Biochemist: The target is a DUF7674 domain-containing protein from Bacteroidota.

Target sequence: MKNQVTTVYKQAERFAEITKKAIITGNITRAKKCLDLAERLFATGSQETKNAISNVYIFSVSSFMELRHCSISNLFPKLLKAEYIKQINTSGV

Starting nanobody, numbered sequentially along the chain: QVQLAESGGGLVQPGGSLRLSCSASGGIDDIFLMGWYRQAPGKQRELVASIIDLVESDTNYADSVKGRFTISRDNVEKRVYLEMNNLKPEDTAVYYCNADDDIGDYWGQGTQVTVSS

In silico complex, binder last:
């Protein structure tokens, strides 16, 4: 069954880990492919998919990039970047 | 090791239909993402359609093919398909199957689709 919220969040974690691995190994082409797909899912997916991309994927990948001092603004597509900015603004840094 | 093989390309008239097939072997249970890309002469490779193991709506399409192309997966046969309907000359390209696992991404050799009178 693909309707469980915990299942979609687990798959979004797997997606985030794959994206992080592409970034850390310098496979920029694969990293951009993953980020572009995440952007499309965030733009046109169901509310459950959008929540998984926002709460799990974007949060996880951006936190990793911040810890590694990678440039989010150079790599994130437009909608993912906007959602990241929204997240850091609400965290009260 | 994932190995990909495409089939189903060919020459078709405008308005016609084709069905592309891609088989994946050597670790297919670990694949989380499969898709179809295309590359026309002088252009960059672009996404056509993808299937990801996320939630109820796990497919994505390029705007230029929405409503005409359908990606699907056969878990019994371990295949992914691209059903292409109402084909147009601008769909002419080499079509590549792509799959991702936790280690890397894999690409097929490509199959030519030509839409011409």
């Amino acid at each position: 069954m693909k309707n469980q919220v915990t299942t979609v969040y687990k798959q979004a974690e797997r997606f985030a880990e794959i994206t992080k691995k592409a970034i850390i190994t310098g496979n920029i082409t694969r990293a951009k492919k993953c980020l572009d797909l995440a952007e499309r899912l965030f733009a046109t997916g169901s509310q459950e998919t959008k929540n998984a991309i926002s709460n799990v994927y974007i949060f996880s990948v951006s936190s990793f990039m911040e810890l590694r001092h990678c440039s989010i603004s150079n790599l994130f597509p437009k909608l993912l970047k906007a959602e990241y900015i929204k997240q850091i603004n609400t965290s009260g840094v | 090791q994932v190995q990909l093989a495409e089939s189903g390309g060919g020459l078709v008239q405008p308005g016609g239909s084709l069905r592309l097939s891609c088989s994946a072997s050597g670790g297919i249970d670990d694949i989380f993402l499969m898709g179809w890309y295309r590359q026309a002469p002088g252009k960059q490779r672009e996404l056509v359609a993808s299937i990801i193991d996320l939630v109820e709506s796990d497919t994505n399409y390029a705007d230029s093919v929405k409503g005409r192309f359908t990606i699907s997966r056969d878990n019994v046969e371990k295949r992914v398909y691209l059903e292409m309907n109402n084909l147009k000359p601008e769909d002419t390209a080499v079509y590549y199957c792509n799959a991702d696992d936790d280690i890397g991404d894999y690409w097929g050799q490509g199959t030519q689709v030509t839409v011409s009178s």

Structural biologist: Nothing here has been made or measured; all structures and binding effects are computed predictions.

Biochemist: What does the first step, Asp30→Leu/Glu56→Ile in the binder, do?

Structural biologist: Predicted affinity falls sharply, and no reliable pose remains. In CDR1, Asp30 had a backbone hydrogen bond to target Arg14, while Glu56 in CDR2 had no stable partner. Both mutations trade an acid for a hydrophobic group, and their effects can't be separated.

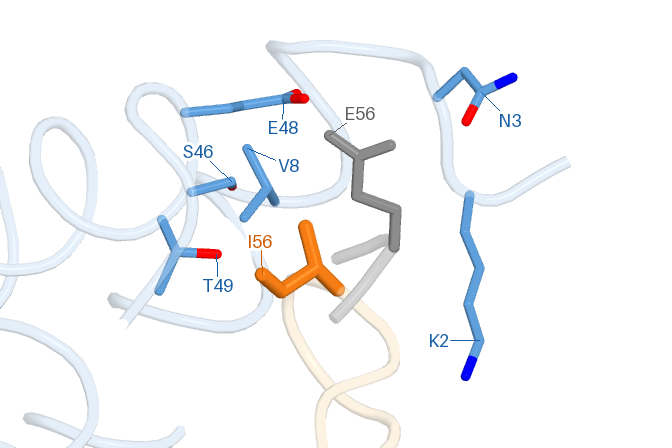
Glu56→Ile, overlaid on the earlier pose near target Ser46, Glu48 and Thr49, with the old side chain gray, the new one orange and target residues blue. Each close-up shows one of several predicted models, with close polar atoms joined by dashes; the text counts only contacts that most of the models share.

Biochemist: What about Asp101→Gln/Gly104→Val in CDR3?

Structural biologist: The modelled interface deteriorates badly. Both original residues made backbone hydrogen bonds with target Arg30, and the variant finds no dependable placement. Such bonds rely on loop shape, which either mutation might disturb.

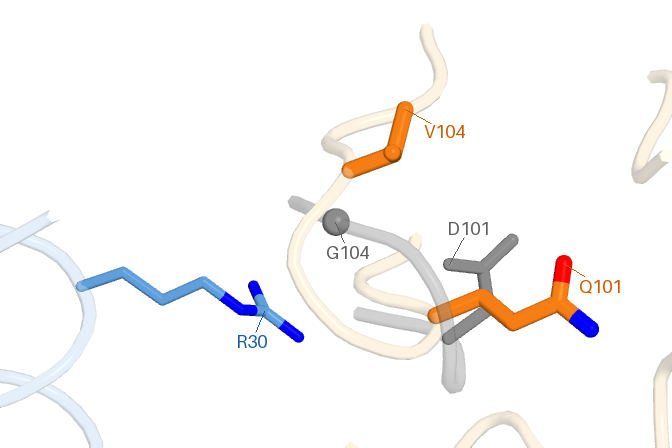
Asp101→Gln/Gly104→Val beside target Arg30.

Biochemist: And Phe32→Gln/Gly104→Glu?

Structural biologist: Computed binding drops steeply, again without a trustworthy pose. The Phe32 ring in CDR1 lay against target Arg14, Phe15 and Ile18, a largely hydrophobic patch that polar glutamine probably suits poorly. The new charge at 104 could also contribute.

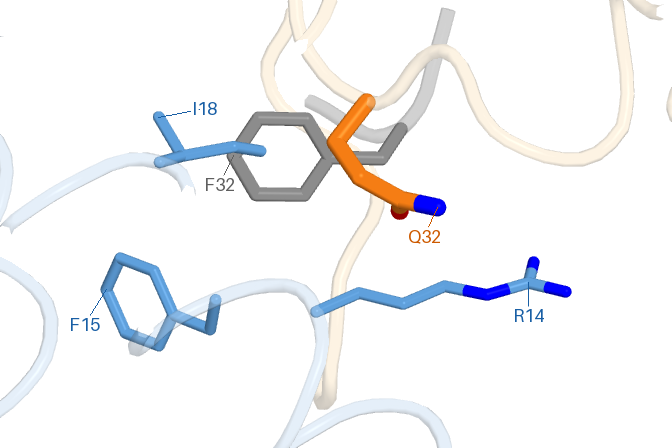
Phe32→Gln with target Arg14, Phe15 and Ile18.

Biochemist: How does Asp105→Pro fare?

Structural biologist: It is expected to be a much weaker binder, with no settled pose. Asp105 in CDR3 rested against target Arg30 and formed a salt bridge with target Lys33. Proline removes the charge and constrains the backbone, and either could explain the loss.

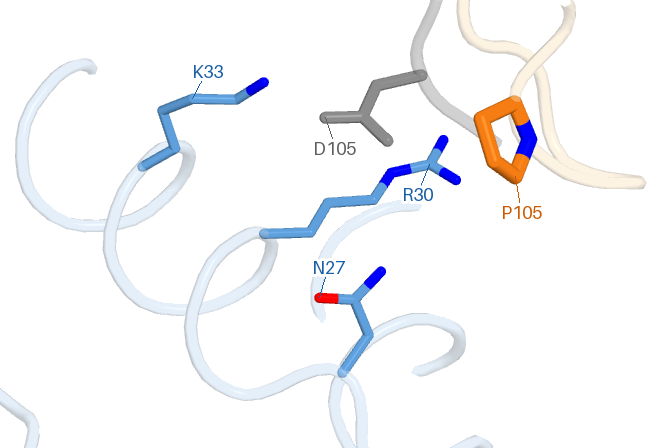
Asp105→Pro with target Asn27, Arg30 and Lys33.

Biochemist: What happens with Asp100→Val/Gly104→Phe?

Structural biologist: The predicted effect is negative. Asp100 in CDR3 formed salt bridges with target Arg30 and Lys33, which valine only grazes. Phe104 keeps the backbone bond to Arg30, and binder Asp105 gains a salt bridge there. I suspect the missing charge at 100, though this pair doesn't isolate it.

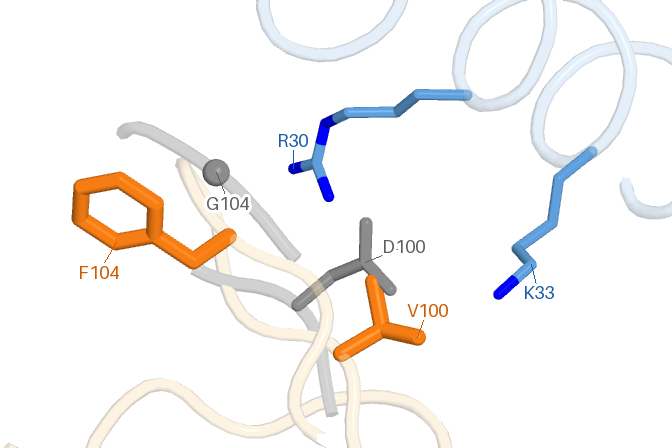
Asp100→Val/Gly104→Phe with target Arg30 and Lys33.

Biochemist: And Ile103→Ser/Gly104→Ala?

Structural biologist: Computed binding is essentially unchanged. Both positions keep their backbone hydrogen bonds to target Arg30, so these particular side chains seem to matter little. With no gain, the starting design stays the template.

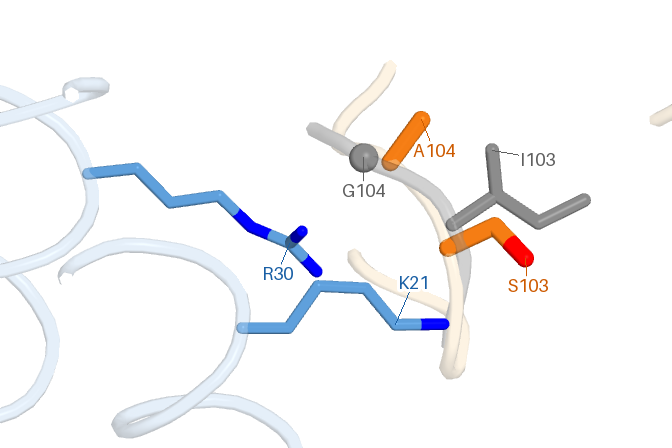
Ile103→Ser/Gly104→Ala near target Lys21 and Arg30.

Biochemist: What does Asn98→Gly do?

Structural biologist: Predicted affinity plunges, and the binder can't be placed with confidence. Asn98, at the base of CDR3, was hydrogen-bonded to target Lys33. Glycine has no side chain to accept that bond and may also loosen the loop.

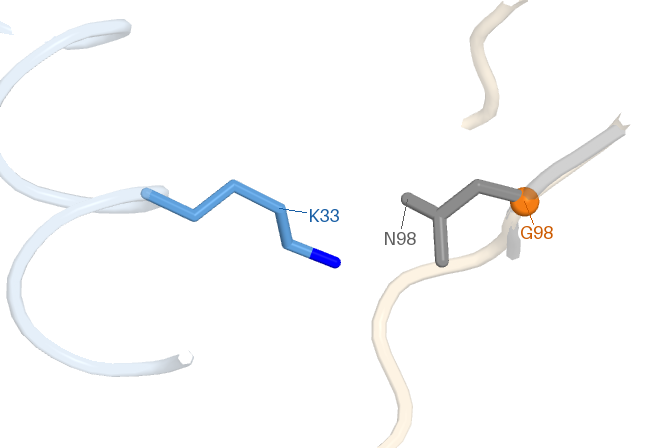
Asn98→Gly, overlaid on the earlier pose beside target Lys33.

Biochemist: How about Val55→Ile in CDR2?

Structural biologist: The modelled interface improves, and this becomes the template. Valine touched target Val8, Glu48 and Thr49; in a shifted pose, isoleucine meets Gln11, Ala12 and Thr49. Its extra carbon may fit this helical surface better.

Binder Leu54 now reaches target Phe15, and binder Glu56 bonds to the backbone of target Ser46. Binder Phe32 leaves target Arg14 and Phe15 and picks up Leu37.

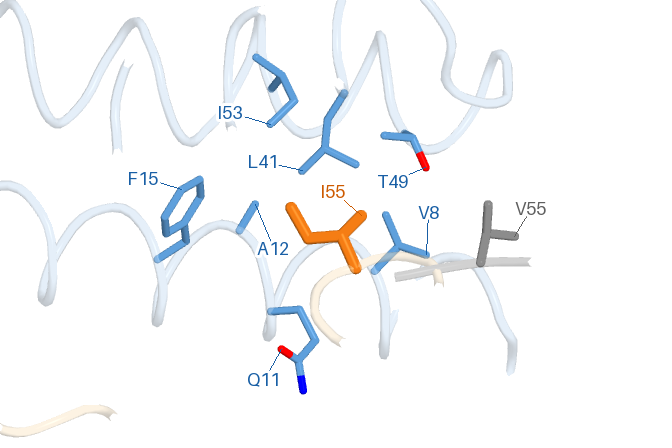
Val55→Ile near target Gln11, Ala12 and Thr49, with the old binder overlaid on the new pose.

Biochemist: On that template, what comes of Phe32→Arg/Leu54→Ile?

Structural biologist: Computed binding goes far down, leaving no credible pose. Phe32 sat against target Ile18 and Leu37, and Leu54 against target Gln11 and Phe15. Arginine brings a positive charge to a hydrophobic patch near target Arg14 and Arg30, a plausible cause, although two residues change.

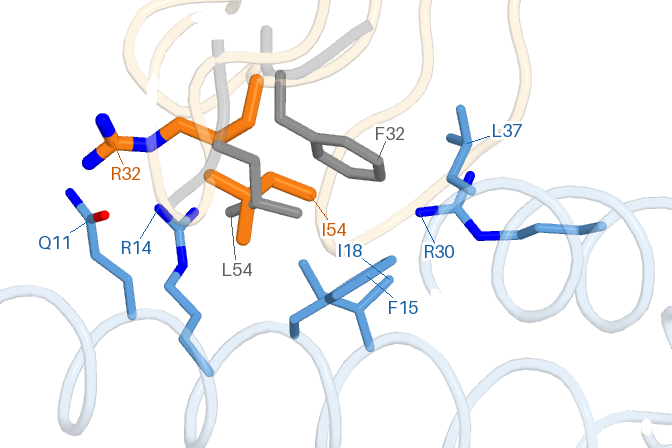
Phe32→Arg/Leu54→Ile with target Gln11, Arg14, Phe15, Ile18, Arg30 and Leu37.

Biochemist: And Phe32→Met/Ile55→Leu?

Structural biologist: The predicted effect is strongly negative. Methionine keeps target Ile18 but loses Leu37. Leu55 gives up target Ala12, reaches Val8 and Ile53, and adds a backbone bond to Gln11. Elsewhere, backbone bonds to target Arg14, Arg30 and Arg40 disappear. Both mutations stay hydrophobic, so shape seems to matter too.

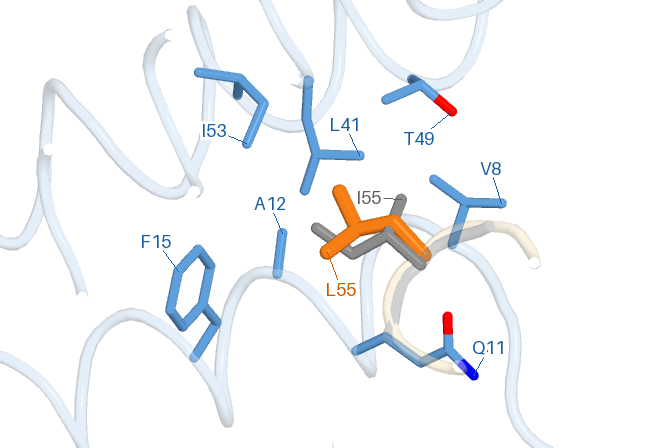
Ile55→Leu among target Val8, Gln11, Ala12, Thr49 and Ile53.

Biochemist: What about Asp100→Phe?

Structural biologist: Predicted affinity falls. The ring lies against target Lys33 but can't replace the salt bridges to that residue and Arg30. As a lone mutation, it supports the idea that this basic patch needs an acid.

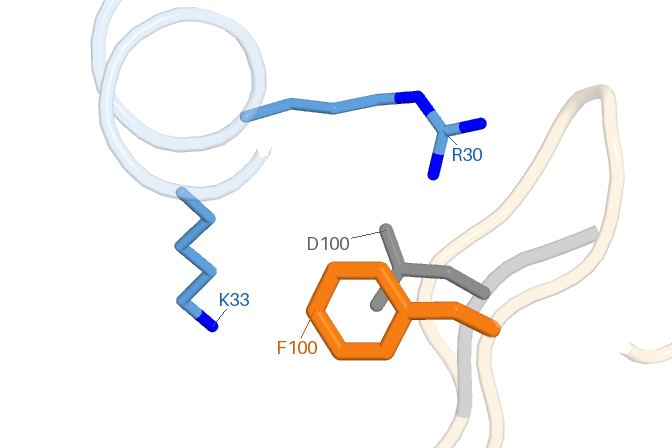
Asp100→Phe with target Arg30 and Lys33.

Biochemist: How does Leu54→Ile/Thr59→Ile in CDR2 turn out?

Structural biologist: It is expected to be a stronger binder and becomes the template. Ile54 keeps target Phe15 while releasing Gln11, and Ile59 preserves threonine's backbone bond to target Arg40. Binder Phe32 and Ile55 now also touch Phe15, so closer packing around that ring may explain the gain, though neither mutation can claim it alone. Since Ile54 is tolerated here, Arg32 looks the likelier problem in the earlier pair.

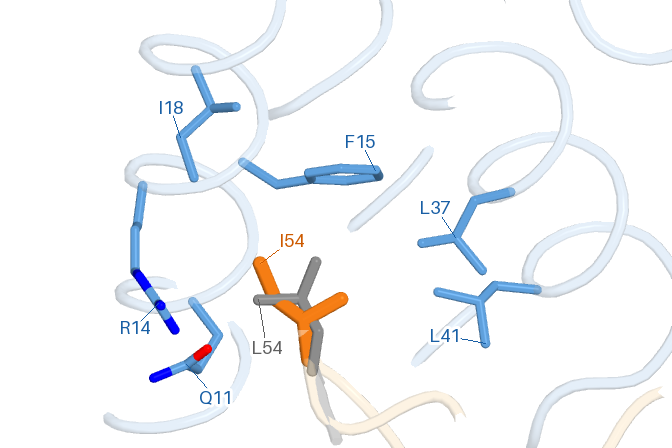
Leu54→Ile near target Gln11, Phe15, Leu37 and Leu41.

Biochemist: From there, what does Phe32→Leu do?

Structural biologist: The modelled interface deteriorates severely. Phenylalanine spanned target Phe15, Ile18 and Leu37, whereas leucine reaches only Phe15. Binder Leu33 also loses target Leu37, and binder Ile55 loses Phe15. The broad ring apparently holds this cluster together in a way a smaller hydrophobic group can't.

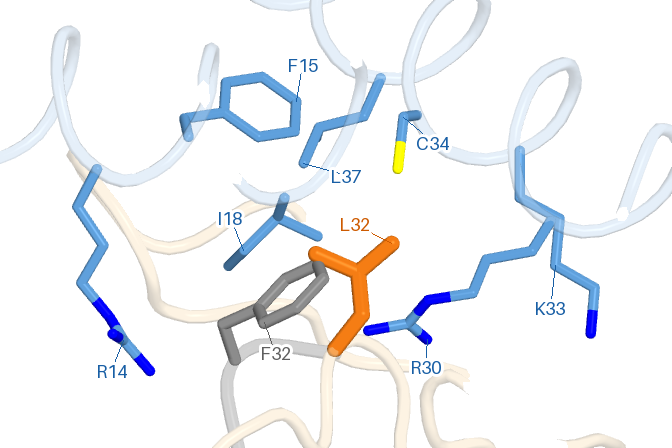
Phe32→Leu near target Phe15, Ile18 and Leu37.

Biochemist: And Ile55→Gln/Asp58→Gln, both in CDR2?

Structural biologist: Computed binding goes down. The pose shifts, and Gln55 hydrogen-bonds to target Gln11, Ser46, Glu48 and Thr49 but loses isoleucine's contacts with Ala12, Phe15 and Leu41. Gln58 touches target Leu41 in place of the salt bridge to Arg40. The new polar bonds seem not to repay the lost packing and charge pairing.

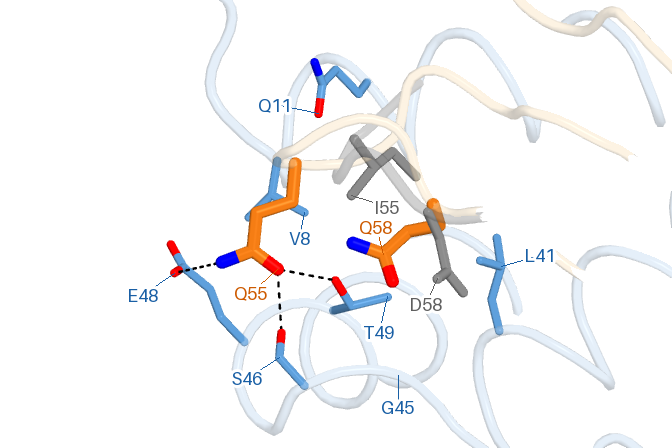
Ile55→Gln/Asp58→Gln near target Gln11, Leu41, Ser46, Glu48 and Thr49, with the old binder overlaid on the new pose.

Biochemist: What is the effect of Asp100→Phe/Ile103→Thr?

Structural biologist: Predicted affinity falls a long way. Phe100 again rests on target Lys33 without either salt bridge, and binder Asp105 loses contact with target Asn27 and its packing against Arg30. Position 103 only brushes Arg30 before and after, so the contacts don't show what threonine contributes.

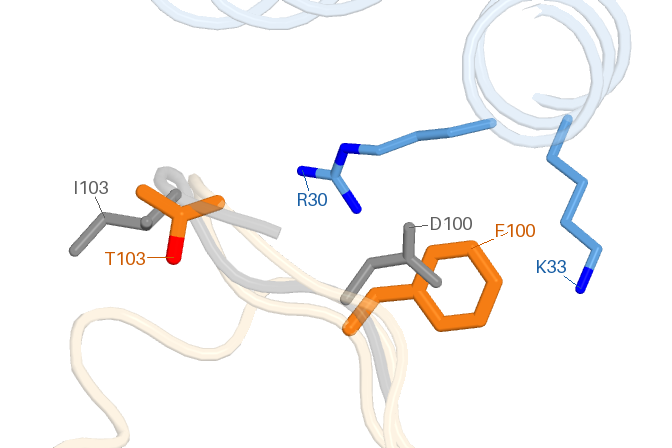
Asp100→Phe/Ile103→Thr with target Arg30 and Lys33.

Biochemist: How about Leu33→Glu/Asp58→Val?

Structural biologist: This is expected to be a weaker binder. Glu33 in CDR1 keeps leucine's contact with target Leu37 and adds a salt bridge to target Lys33. However, Val58 trades the bridge to target Arg40 for contact with Leu41, and binder Ile59 loses its backbone bond to Arg40. Those losses may outweigh the new pairing.

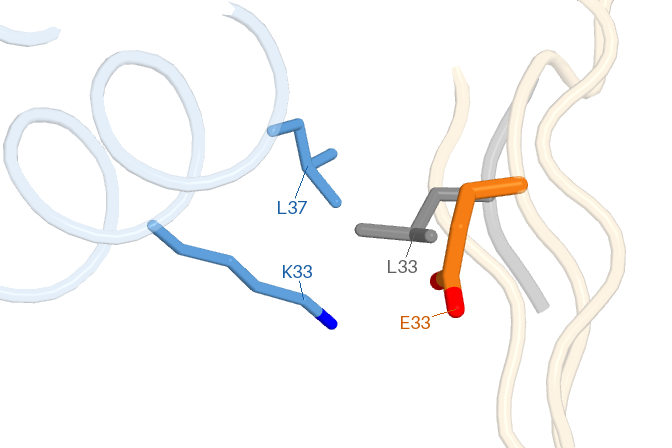
Leu33→Glu with target Lys33 and Leu37.

Biochemist: And Asp58→Val/Asp101→Thr?

Structural biologist: The predicted effect is negative. Thr101 retains the backbone bond to target Arg30, but Val58 hardly reaches target Leu41, and both the salt bridge and binder Ile59's bond to Arg40 vanish. That recurring pattern points toward position 58 without proving it.

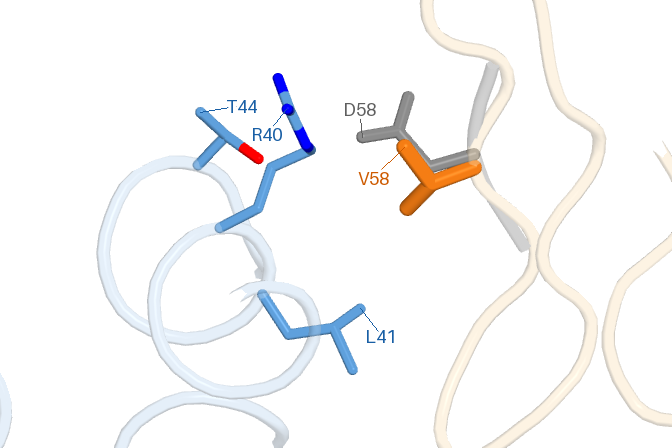
Asp58→Val with target Arg40, Leu41 and Thr44.

Biochemist: What about Asp58→Val/Asp100→Phe?

Structural biologist: Computed binding goes down markedly. Val58 contacts target Leu41, and Phe100 spreads across target Arg30, Lys33, Cys34 and Leu37. Yet the salt bridges from both positions are gone, as is binder Ile59's bond to target Arg40. Added hydrophobic contact seems a poor substitute for those charges.

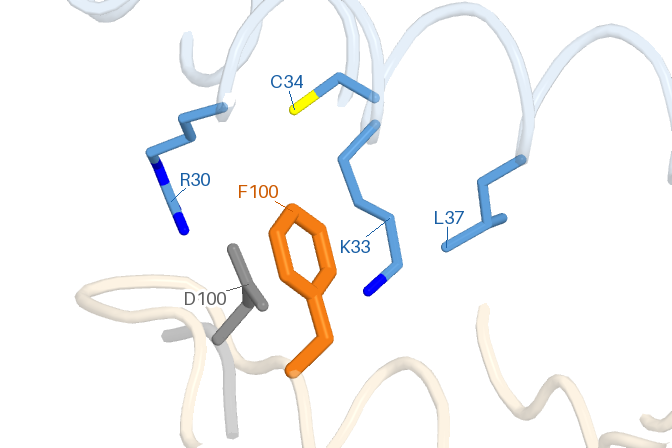
Asp100→Phe with target Arg30, Lys33, Cys34 and Leu37.

Biochemist: Which design is best overall?

Structural biologist: The template carrying Leu54→Ile/Val55→Ile/Thr59→Ile. Its predicted affinity is far above the starting design's, and its interface is modelled with confidence.

Final sequence: QVQLAESGGGLVQPGGSLRLSCSASGGIDDIFLMGWYRQAPGKQRELVASIIDIIESDINYADSVKGRFTISRDNVEKRVYLEMNNLKPEDTAVYYCNADDDIGDYWGQGTQVTVSS

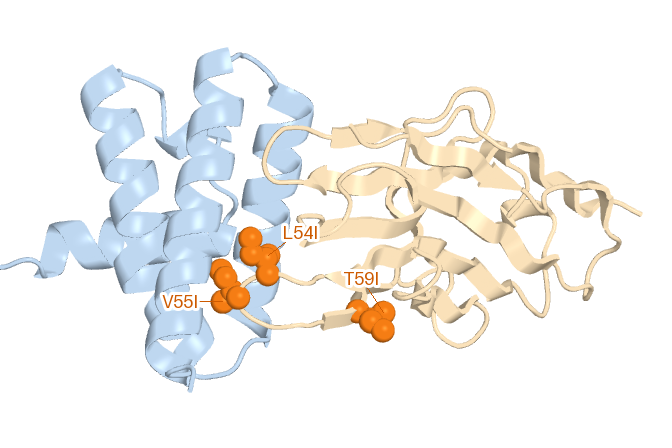
The final complex, with the target pale blue, the binder pale orange and side chains that differ from the start as orange spheres.

Biochemist: So what does this target want from a binder?

Structural biologist: The predictions favor well-fitted hydrophobic side chains around target Phe15, Ile18, Leu37 and Leu41. That means phenylalanine at binder 32 and isoleucine at 55, supported by Leu33, Ile52 and Ile54.

They also favor acids facing the target's basic residues: binder Asp100 and Asp105 at Arg30 and Lys33, Asp102 at Arg14, and probably Asp58 at Arg40. Binder Asn98 should keep its hydrogen bond to target Lys33, while binder Glu56 bonds to target Ser46 and Thr49. Binder 59, 101 and 104 make backbone bonds that survive some side-chain changes, and 103 appears tolerant of serine.

The predictions argue against replacing the ring at 32, putting glycine at 98 or proline at 105, and trading salt bridges for hydrophobic bulk, even when that adds contacts.